Side-chain swaps in a minibinder against the UPF0201 protein DRJ97_04070

The starting design is a helical minibinder of 63 residues, modelled against the UPF0201 protein DRJ97_04070 from the TACK group.

Target sequence: MGRVTVTVELHPTEDEDKVRRAVENVLEASEWRVEEEGDGLKRLVAASTLHGLNRMREKLRRQRTLDAARYMMKRFSTPDKLVFYLHKQAAYAGYVVFCLPEGESPLGPIEVVVEAQDLKKALDWLAPPTSEGKPKYEVPMPEDP

Starting design: QNYYKLFNKLAKKYGVDMLDVGAMDWNYRKKFYAKYKKDLSLSEVEKFLTKEIKKFIKKEKKQ

Here is the predicted structure of the unmutated complex.
């Protein structure tokens, strides 16, 4: 049904618990595992759901950054996946800040991949179209009936 | 230049977490840009971060 995969780099001088906390500041995740990349680089991979994205969804509205969010979510997505990247250090400070996959987050971004049957509804649920920074409308979370 | 190299260098030198160094940079540059509408050079960032790391270490020891 709706499935979310979260991936973030773990560098040798970073504490795993703090990198996990950076992600958890902006979304709920579980089933954490470590993947070795070679040369001391690791990646943390976790699972989430659309419910786990409620934290980010609420922050986007509070921060009034829905326009930027919607643009970035559309920019890197494919017909099969909603893909976006979050600034790792901003997330550690508790802010949802979207970034490019390379070149903006010095310690690598938090990568979020959403797979759902209705990706348009998922996008509109997360970051609906706006008028003067406010949602034109709200849609319910895509359900798995 | 290369903020990754700077953060890694400072993290190793002072025995602090690289993510904490990165967060100090992000918070400072956000405030600096908001106030002055310009960016800092890498050397200016290093000077600031060295100062902040030393404060951070002091706070950690008092806690």
């Amino acid at each position: 049904m709706g499935r979310v995969t979260v991936t973030v780099e773990l560098h040798p001088t970073e504490d795993e618990d703090k990198v996990r906390r950076a992600v958890e500041n902006v979304l709920e995740a579980s089933e954490w595992r470590v993947e070795e990349e070679g040369d001391g680089l690791k990646r943390l991979v976790a699972a989430s759901t659309l419910h786990g994205l409620n934290r980010m969804r609420e922050k986007l509205r509070r921060q009034r950054t829905l326009d930027a969010a919607r643009y970035m979510m559309k920019r890197f997505s494919t017909p099969d996946k909603l893909v976006f990247y979050l600034h790792k250090q901003a997330a550690y400070a508790g802010y949802v800040v979207f970034c490019l996959p390379e070149g903006e987050s010095p310690l690598g971004p938090i990568e979020v991949v959403v797979e759902a049957q209705d990706l348009k509804k998922a996008l509109d649920w997360l970051a609906p179209p706006t008028s003067e920074g406010k949602p034109k409308y709200e849609v319910p979370m895509p359900e798995d009936p | 230049q290369n903020y990754y190299k700077l953060f890694n260098k400072l993290a190793k030198k002072y025995g602090v977490d690289m993510l904490d160094v990165g967060a100090m940079d992000w918070n400072y540059r956000k405030k600096f840009y908001a106030k002055y509408k310009k960016d800092l050079s890498l050397s200016e960032v290093e000077k600031f971060l060295t100062k902040e790391i030393k404060k951070f270490i002091k706070k950690e020891k008092k806690q």

None of these binders has been made or assayed, so every structure and effect on binding is a prediction.

The binder's first helix lays Y3, Y4 and F7 against the target loop at P106 and L107, while its Y4 and N8 hydrogen-bond to target H11 and T13, respectively. Binder D17, in the connecting loop, meets the backbone of target D15. On the second helix, L19 nestles among target residues including V19 and Y92, D20 forms a salt bridge with target K18, and W26 covers target H87, A90, A93 and Y95. This is the first working design, the best so far, on which swaps are made and against which they are judged.

1. Swapping F to V at position 7, N to L at position 8 and L to A at position 19 is predicted to diminish binding greatly. No reliable binding arrangement emerges. The smaller residues at 7 and 19 probably leave gaps beside target L107 and Y92, and leucine cannot replace the side-chain hydrogen bond to target T13, but these effects cannot be separated.

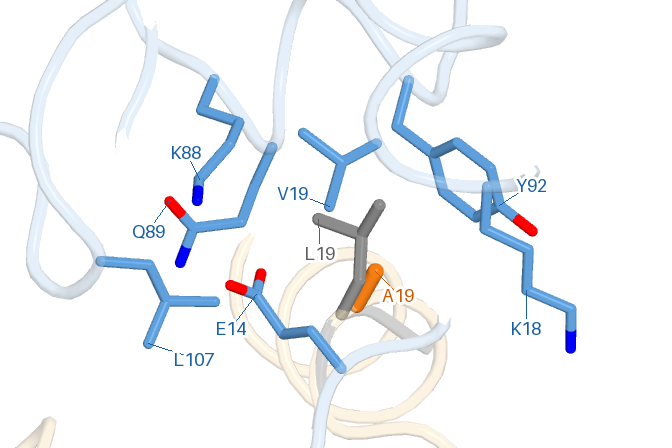
L to A at position 19, overlaid on the earlier pose near target V19, K88 and Y92, with the old side chain gray, the new one orange and target residues blue. Dashes in these pictures mark polar contacts in a single prediction; the text goes by what most predictions agree on, which may be fewer bonds.

2. With A to S at position 11, V to Y at position 16, D to N at position 17 and W to I at position 26, the modelled interface deteriorates sharply. The binder's placement becomes uncertain. Its A11 and V16 only graze target T13, so losing the broad ring over target H87 and A90 is a plausible cause, though untested alone.

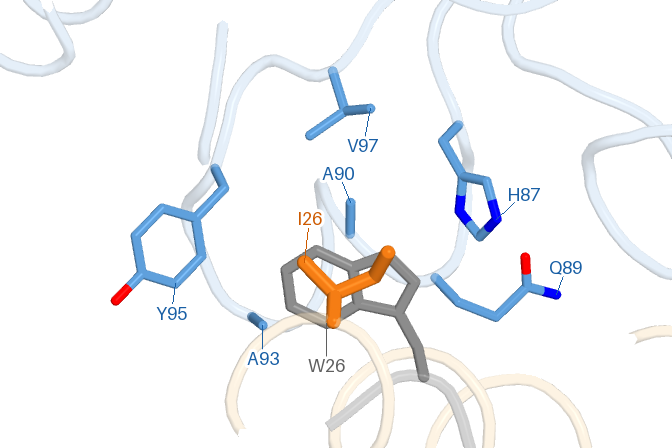
W to I at position 26, with target H87, A90, A93 and Y95.

3. A lone swap of F to L at position 7 is predicted to diminish binding severely. The complex cannot be modelled with confidence. Leucine is also hydrophobic, which suggests that target P106 and L107 need the reach or flat face of the ring. Aromatic rings often stack well against proline.

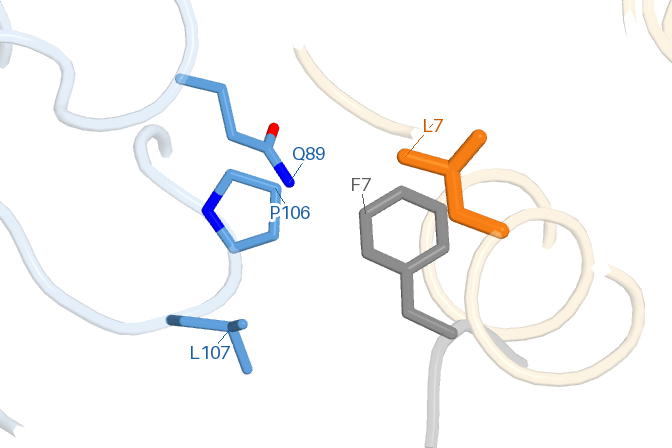
F to L at position 7, with target Q89, P106 and L107.

4. Changing L to Y at position 19 makes the modelled interface deteriorate badly. Leucine fits among target E14, K18, V19, K88, Q89 and Y92, whereas the tyrosine design finds no dependable fit. The site may be too confined for a rigid ring.

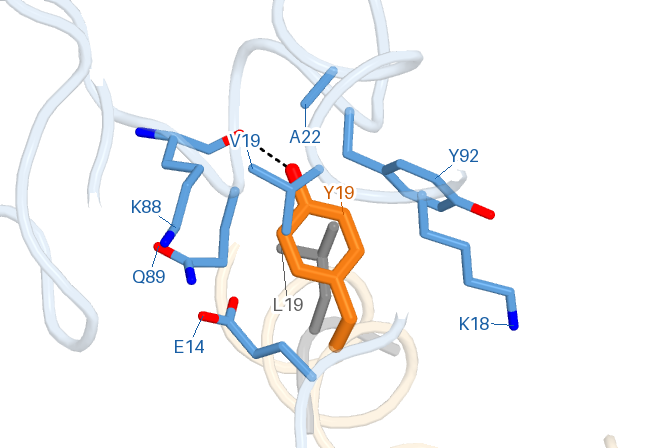
L to Y at position 19, among target K18, V19, A22 and Y92.

5. The swap of G to Y at position 22 is predicted to diminish binding greatly. Glycine, on the second helix, just brushes target Q89, and with tyrosine the docking becomes uncertain. A bulky side chain probably keeps the helix from approaching closely.

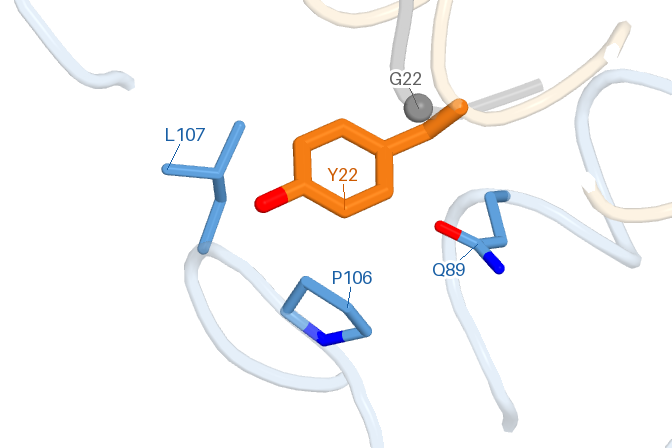
G to Y at position 22, near target Q89, P106 and L107.

6. This design combines F to L at position 7, N to T at position 8, M to E at position 18 and W to L at position 26, and its modelled interface deteriorates severely. No trustworthy complex results. The swap at 7 is already damaging alone, and placing a negative charge beside target E14 and shrinking binder W26 may add to the harm.

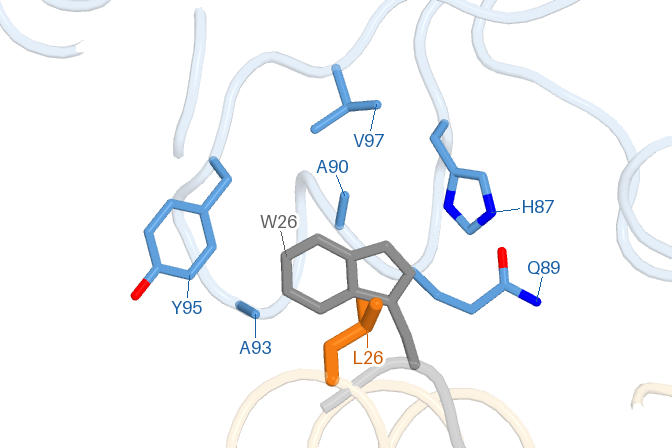
W to L at position 26, with target H87, A90, A93 and Y95.

7. Swapping A to K at position 23 is predicted to boost binding. Alanine touches target Y92, while lysine also reaches target A93, probably using its long hydrocarbon stem. The backbone of binder G22 gains a hydrogen bond to target Q89, and binder W26 trades target A93 and Y95 for V97. This becomes the working design.

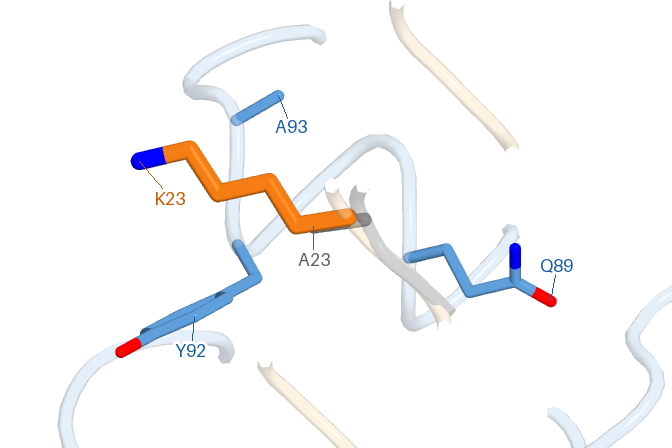
A to K at position 23, with target Q89, Y92 and A93.

8. When F to L at position 7 is repeated with binder K23 present, the modelled interface again deteriorates sharply. The binder has no reliable placement, so the gain on the second helix apparently cannot offset losing the ring against target P106 and L107.

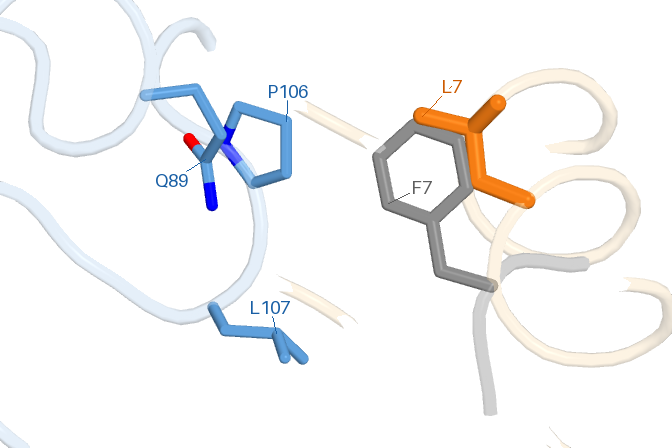
F to L at position 7, beside target P106 and L107.

9. Together, Y to F at position 4, F to M at position 7, V to L at position 16 and D to S at position 20 are predicted to diminish binding greatly. The new contacts are too uncertain to read. Likely liabilities are the loss of the binder's F7 ring and of its D20 carboxylate, which pairs with target K18 and hydrogen-bonds to target Y92.

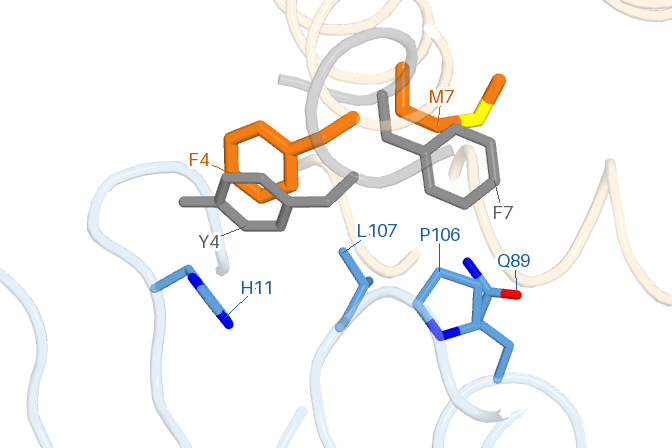
Y to F at position 4 and F to M at position 7, with target H11, P106 and L107.

10. With D to E at position 17, the modelled interface deteriorates. Glutamate keeps the bond to the target D15 backbone, and the nearby like charge, but leaves target E14. Although binder L19 gains target L107, the hydrogen bonds from binder Y4 to target H11 and from the binder M18 backbone to target T13 disappear. The longer side chain may nudge the loop out of register.

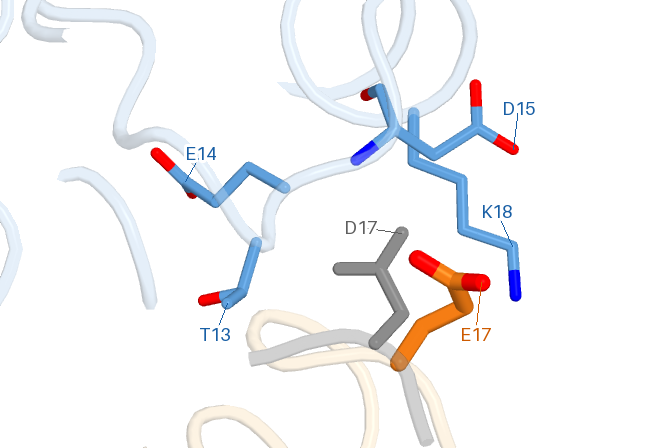
D to E at position 17, with target T13, E14, D15 and K18.

11. The swaps Y to F at position 4, N to V at position 8 and K to R at position 9 are predicted to boost binding. Binder F4 still rests against target H11, without the hydrogen bond, and touches target P106 instead of L107. Binder V8 gives up the bond to target T13, and position 9 makes no lasting contact either way. Those hydrogen bonds appear dispensable, but the contacts do not explain the gain. All three swaps enter the working design.

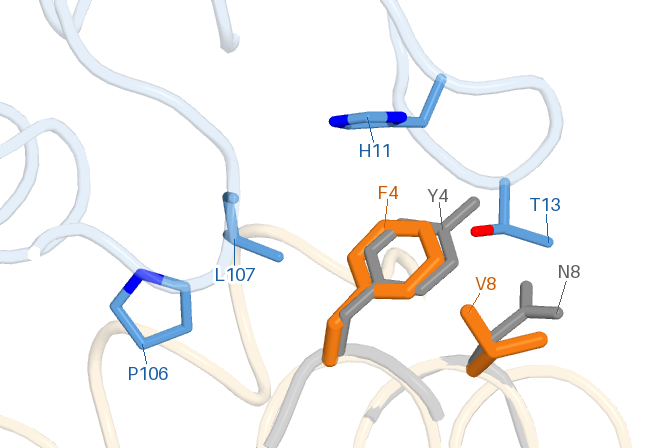
Y to F at position 4 and N to V at position 8, with target H11, T13 and P106.

12. After L to D at position 19, W to F at position 26 and K to F at position 30, the modelled interface deteriorates drastically. No convincing arrangement remains. Burying a charge beside target V19 is probably costly. The ring at 26 also shrinks, and phenylalanine cannot make the hydrogen bond that binder K30 offers target Y95 in the working design.

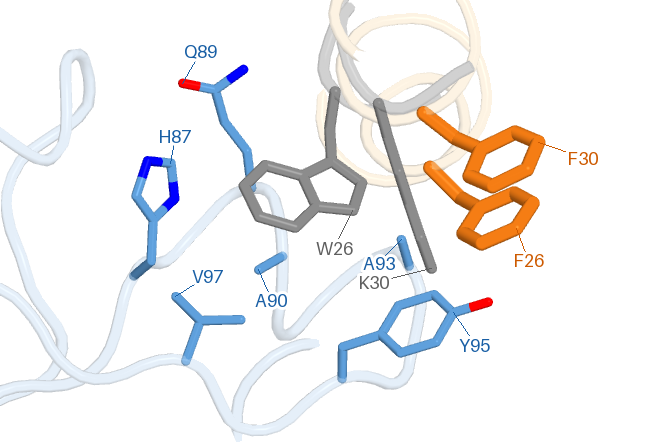
W to F at position 26 and K to F at position 30, overlaid on the earlier pose near target H87, A90 and Y95.

13. On its own, M to A at position 18 is predicted to diminish binding greatly. Alanine keeps the backbone hydrogen bond to target T13 but loses methionine's contacts with target H11, E14 and L107. Binder F7 also parts from target Q89 and L107, and binder G22 from Q89, suggesting that the gap loosens neighbouring packing.

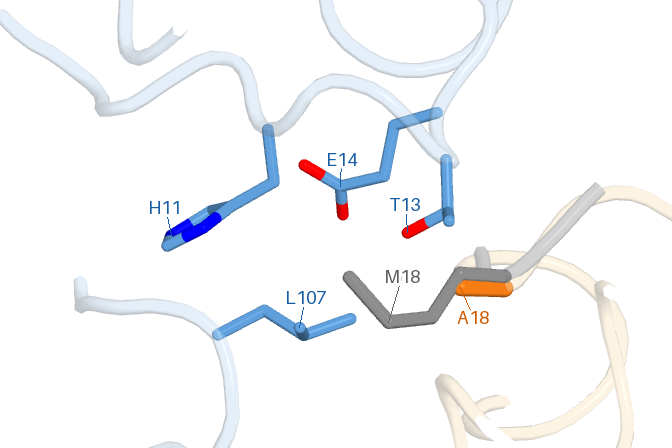
M to A at position 18, with target H11, T13, E14 and L107.

14. Combining F to H at position 4, D to S at position 17 and T to I at position 50 makes the modelled interface deteriorate severely. The binding mode is unresolved. A more polar ring may suit target P106 poorly, and serine may fall short of the target D15 backbone, but neither swap is isolated.

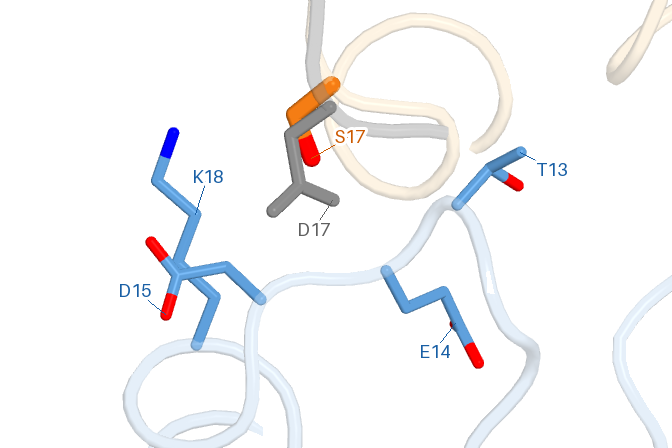
D to S at position 17, with target E14, D15 and K18.

15. A design with L to V at position 19, K to V at position 23 and W to S at position 26 is predicted to diminish binding steeply. It cannot be placed reliably. Each swap shortens a side chain on the second helix, probably stripping away much of its packing against the target from H87 to V97.

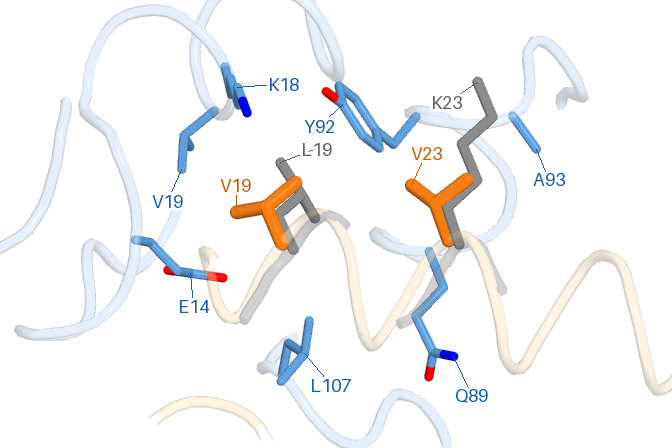
L to V at position 19 and K to V at position 23, overlaid on the earlier pose near target V19, Y92 and A93.

16. With T to I at position 50, the modelled interface deteriorates. This site on the third helix has no persistent target contact before or after, yet binder F7, G22 and D25 all lose their hold on target Q89. The effect is presumably indirect, and its route is unclear.

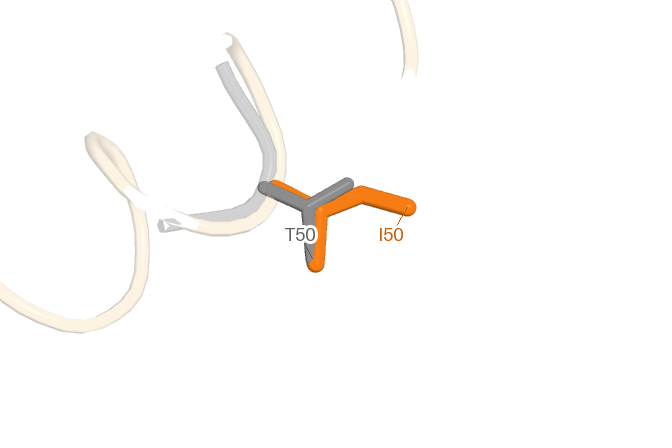
T to I at position 50, with no target residue near enough to draw.

17. Swapping Y to M at position 3, M to A at position 18, N to I at position 27 and F to M at position 48 is predicted to boost binding. Binder M3 stays against target P106, A18 keeps target T13 and L107, and M48 makes no steady contact. Nonpolar I27 settles against target A93, which asparagine only skims. Binder W26 regains target A93 and Y95, while target Q89 exchanges binder F7, G22 and D25 for L19. Since A18 alone is harmful, its companions seem to compensate, perhaps through packing around target A93, though none can be singled out. All four swaps join the working design.

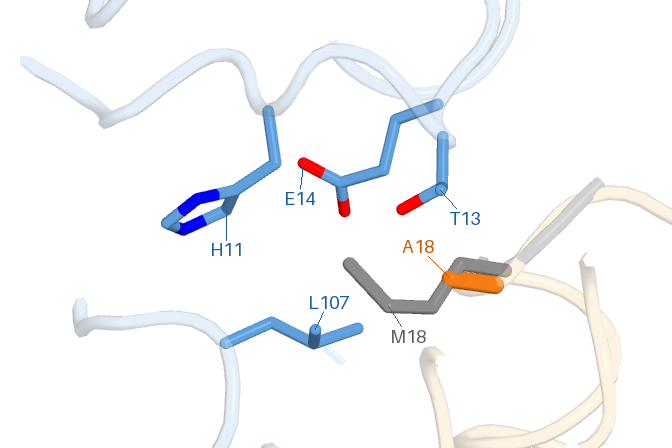
M to A at position 18, near target H11, T13, E14 and L107.

18. With F to V at position 7, L to Q at position 19, D to N at position 20 and K to R at position 23, the modelled interface deteriorates greatly. No credible complex forms. Losing the ring at target P106, adding polarity beside target V19 and removing the salt bridge to target K18 could each contribute.

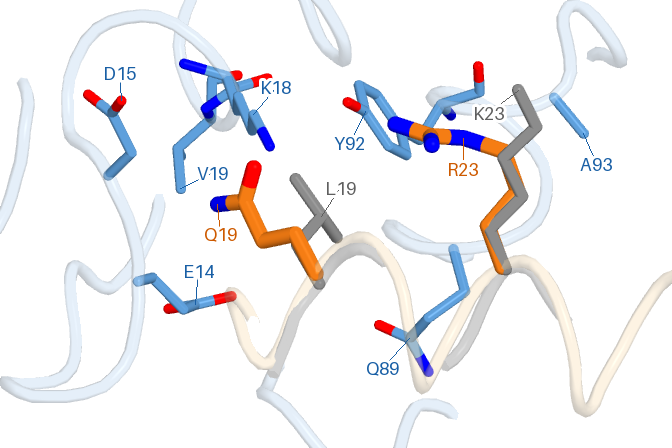
L to Q at position 19 and K to R at position 23, overlaid on the earlier pose near target K18, V19, Y92 and A93.

Design 17 is the best overall, carrying the swaps of designs 7 and 11 along with its own. Its interface is modelled with confidence, and it is predicted to bind far better than the start.

Final design: QNMFKLFVRLAKKYGVDALDVGKMDWIYRKKFYAKYKKDLSLSEVEKMLTKEIKKFIKKEKKQ

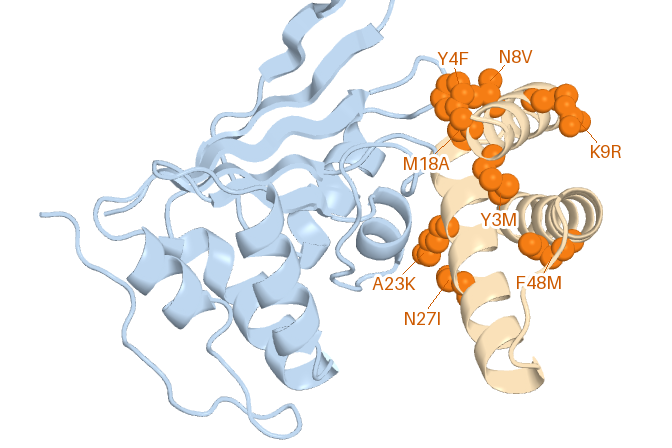
The final complex, with the target pale blue, the binder pale orange and side chains that differ from the start as orange spheres.

For this target, the predictions favor phenylalanine at binder position 7, against target P106 and L107, and leucine at 19, between target V19 and Y92. They also favor aspartate over glutamate at 17, by the target D15 backbone, and lysine over alanine at 23, across target Y92 and A93. Single swaps support each of these choices. Combined swaps suggest, less firmly, a large aromatic at 26, an acid at 20 facing target K18, and nonpolar residues at 3, 4 and 27. Position 18 bonds to target T13 through its backbone, but alanine there is favored only alongside other changes. The predictions argue against bulk at 22, tyrosine or small or polar residues at 19, and loss of the rings at 7 and 26, and they show that even a site off the interface, such as 50, can carry a cost.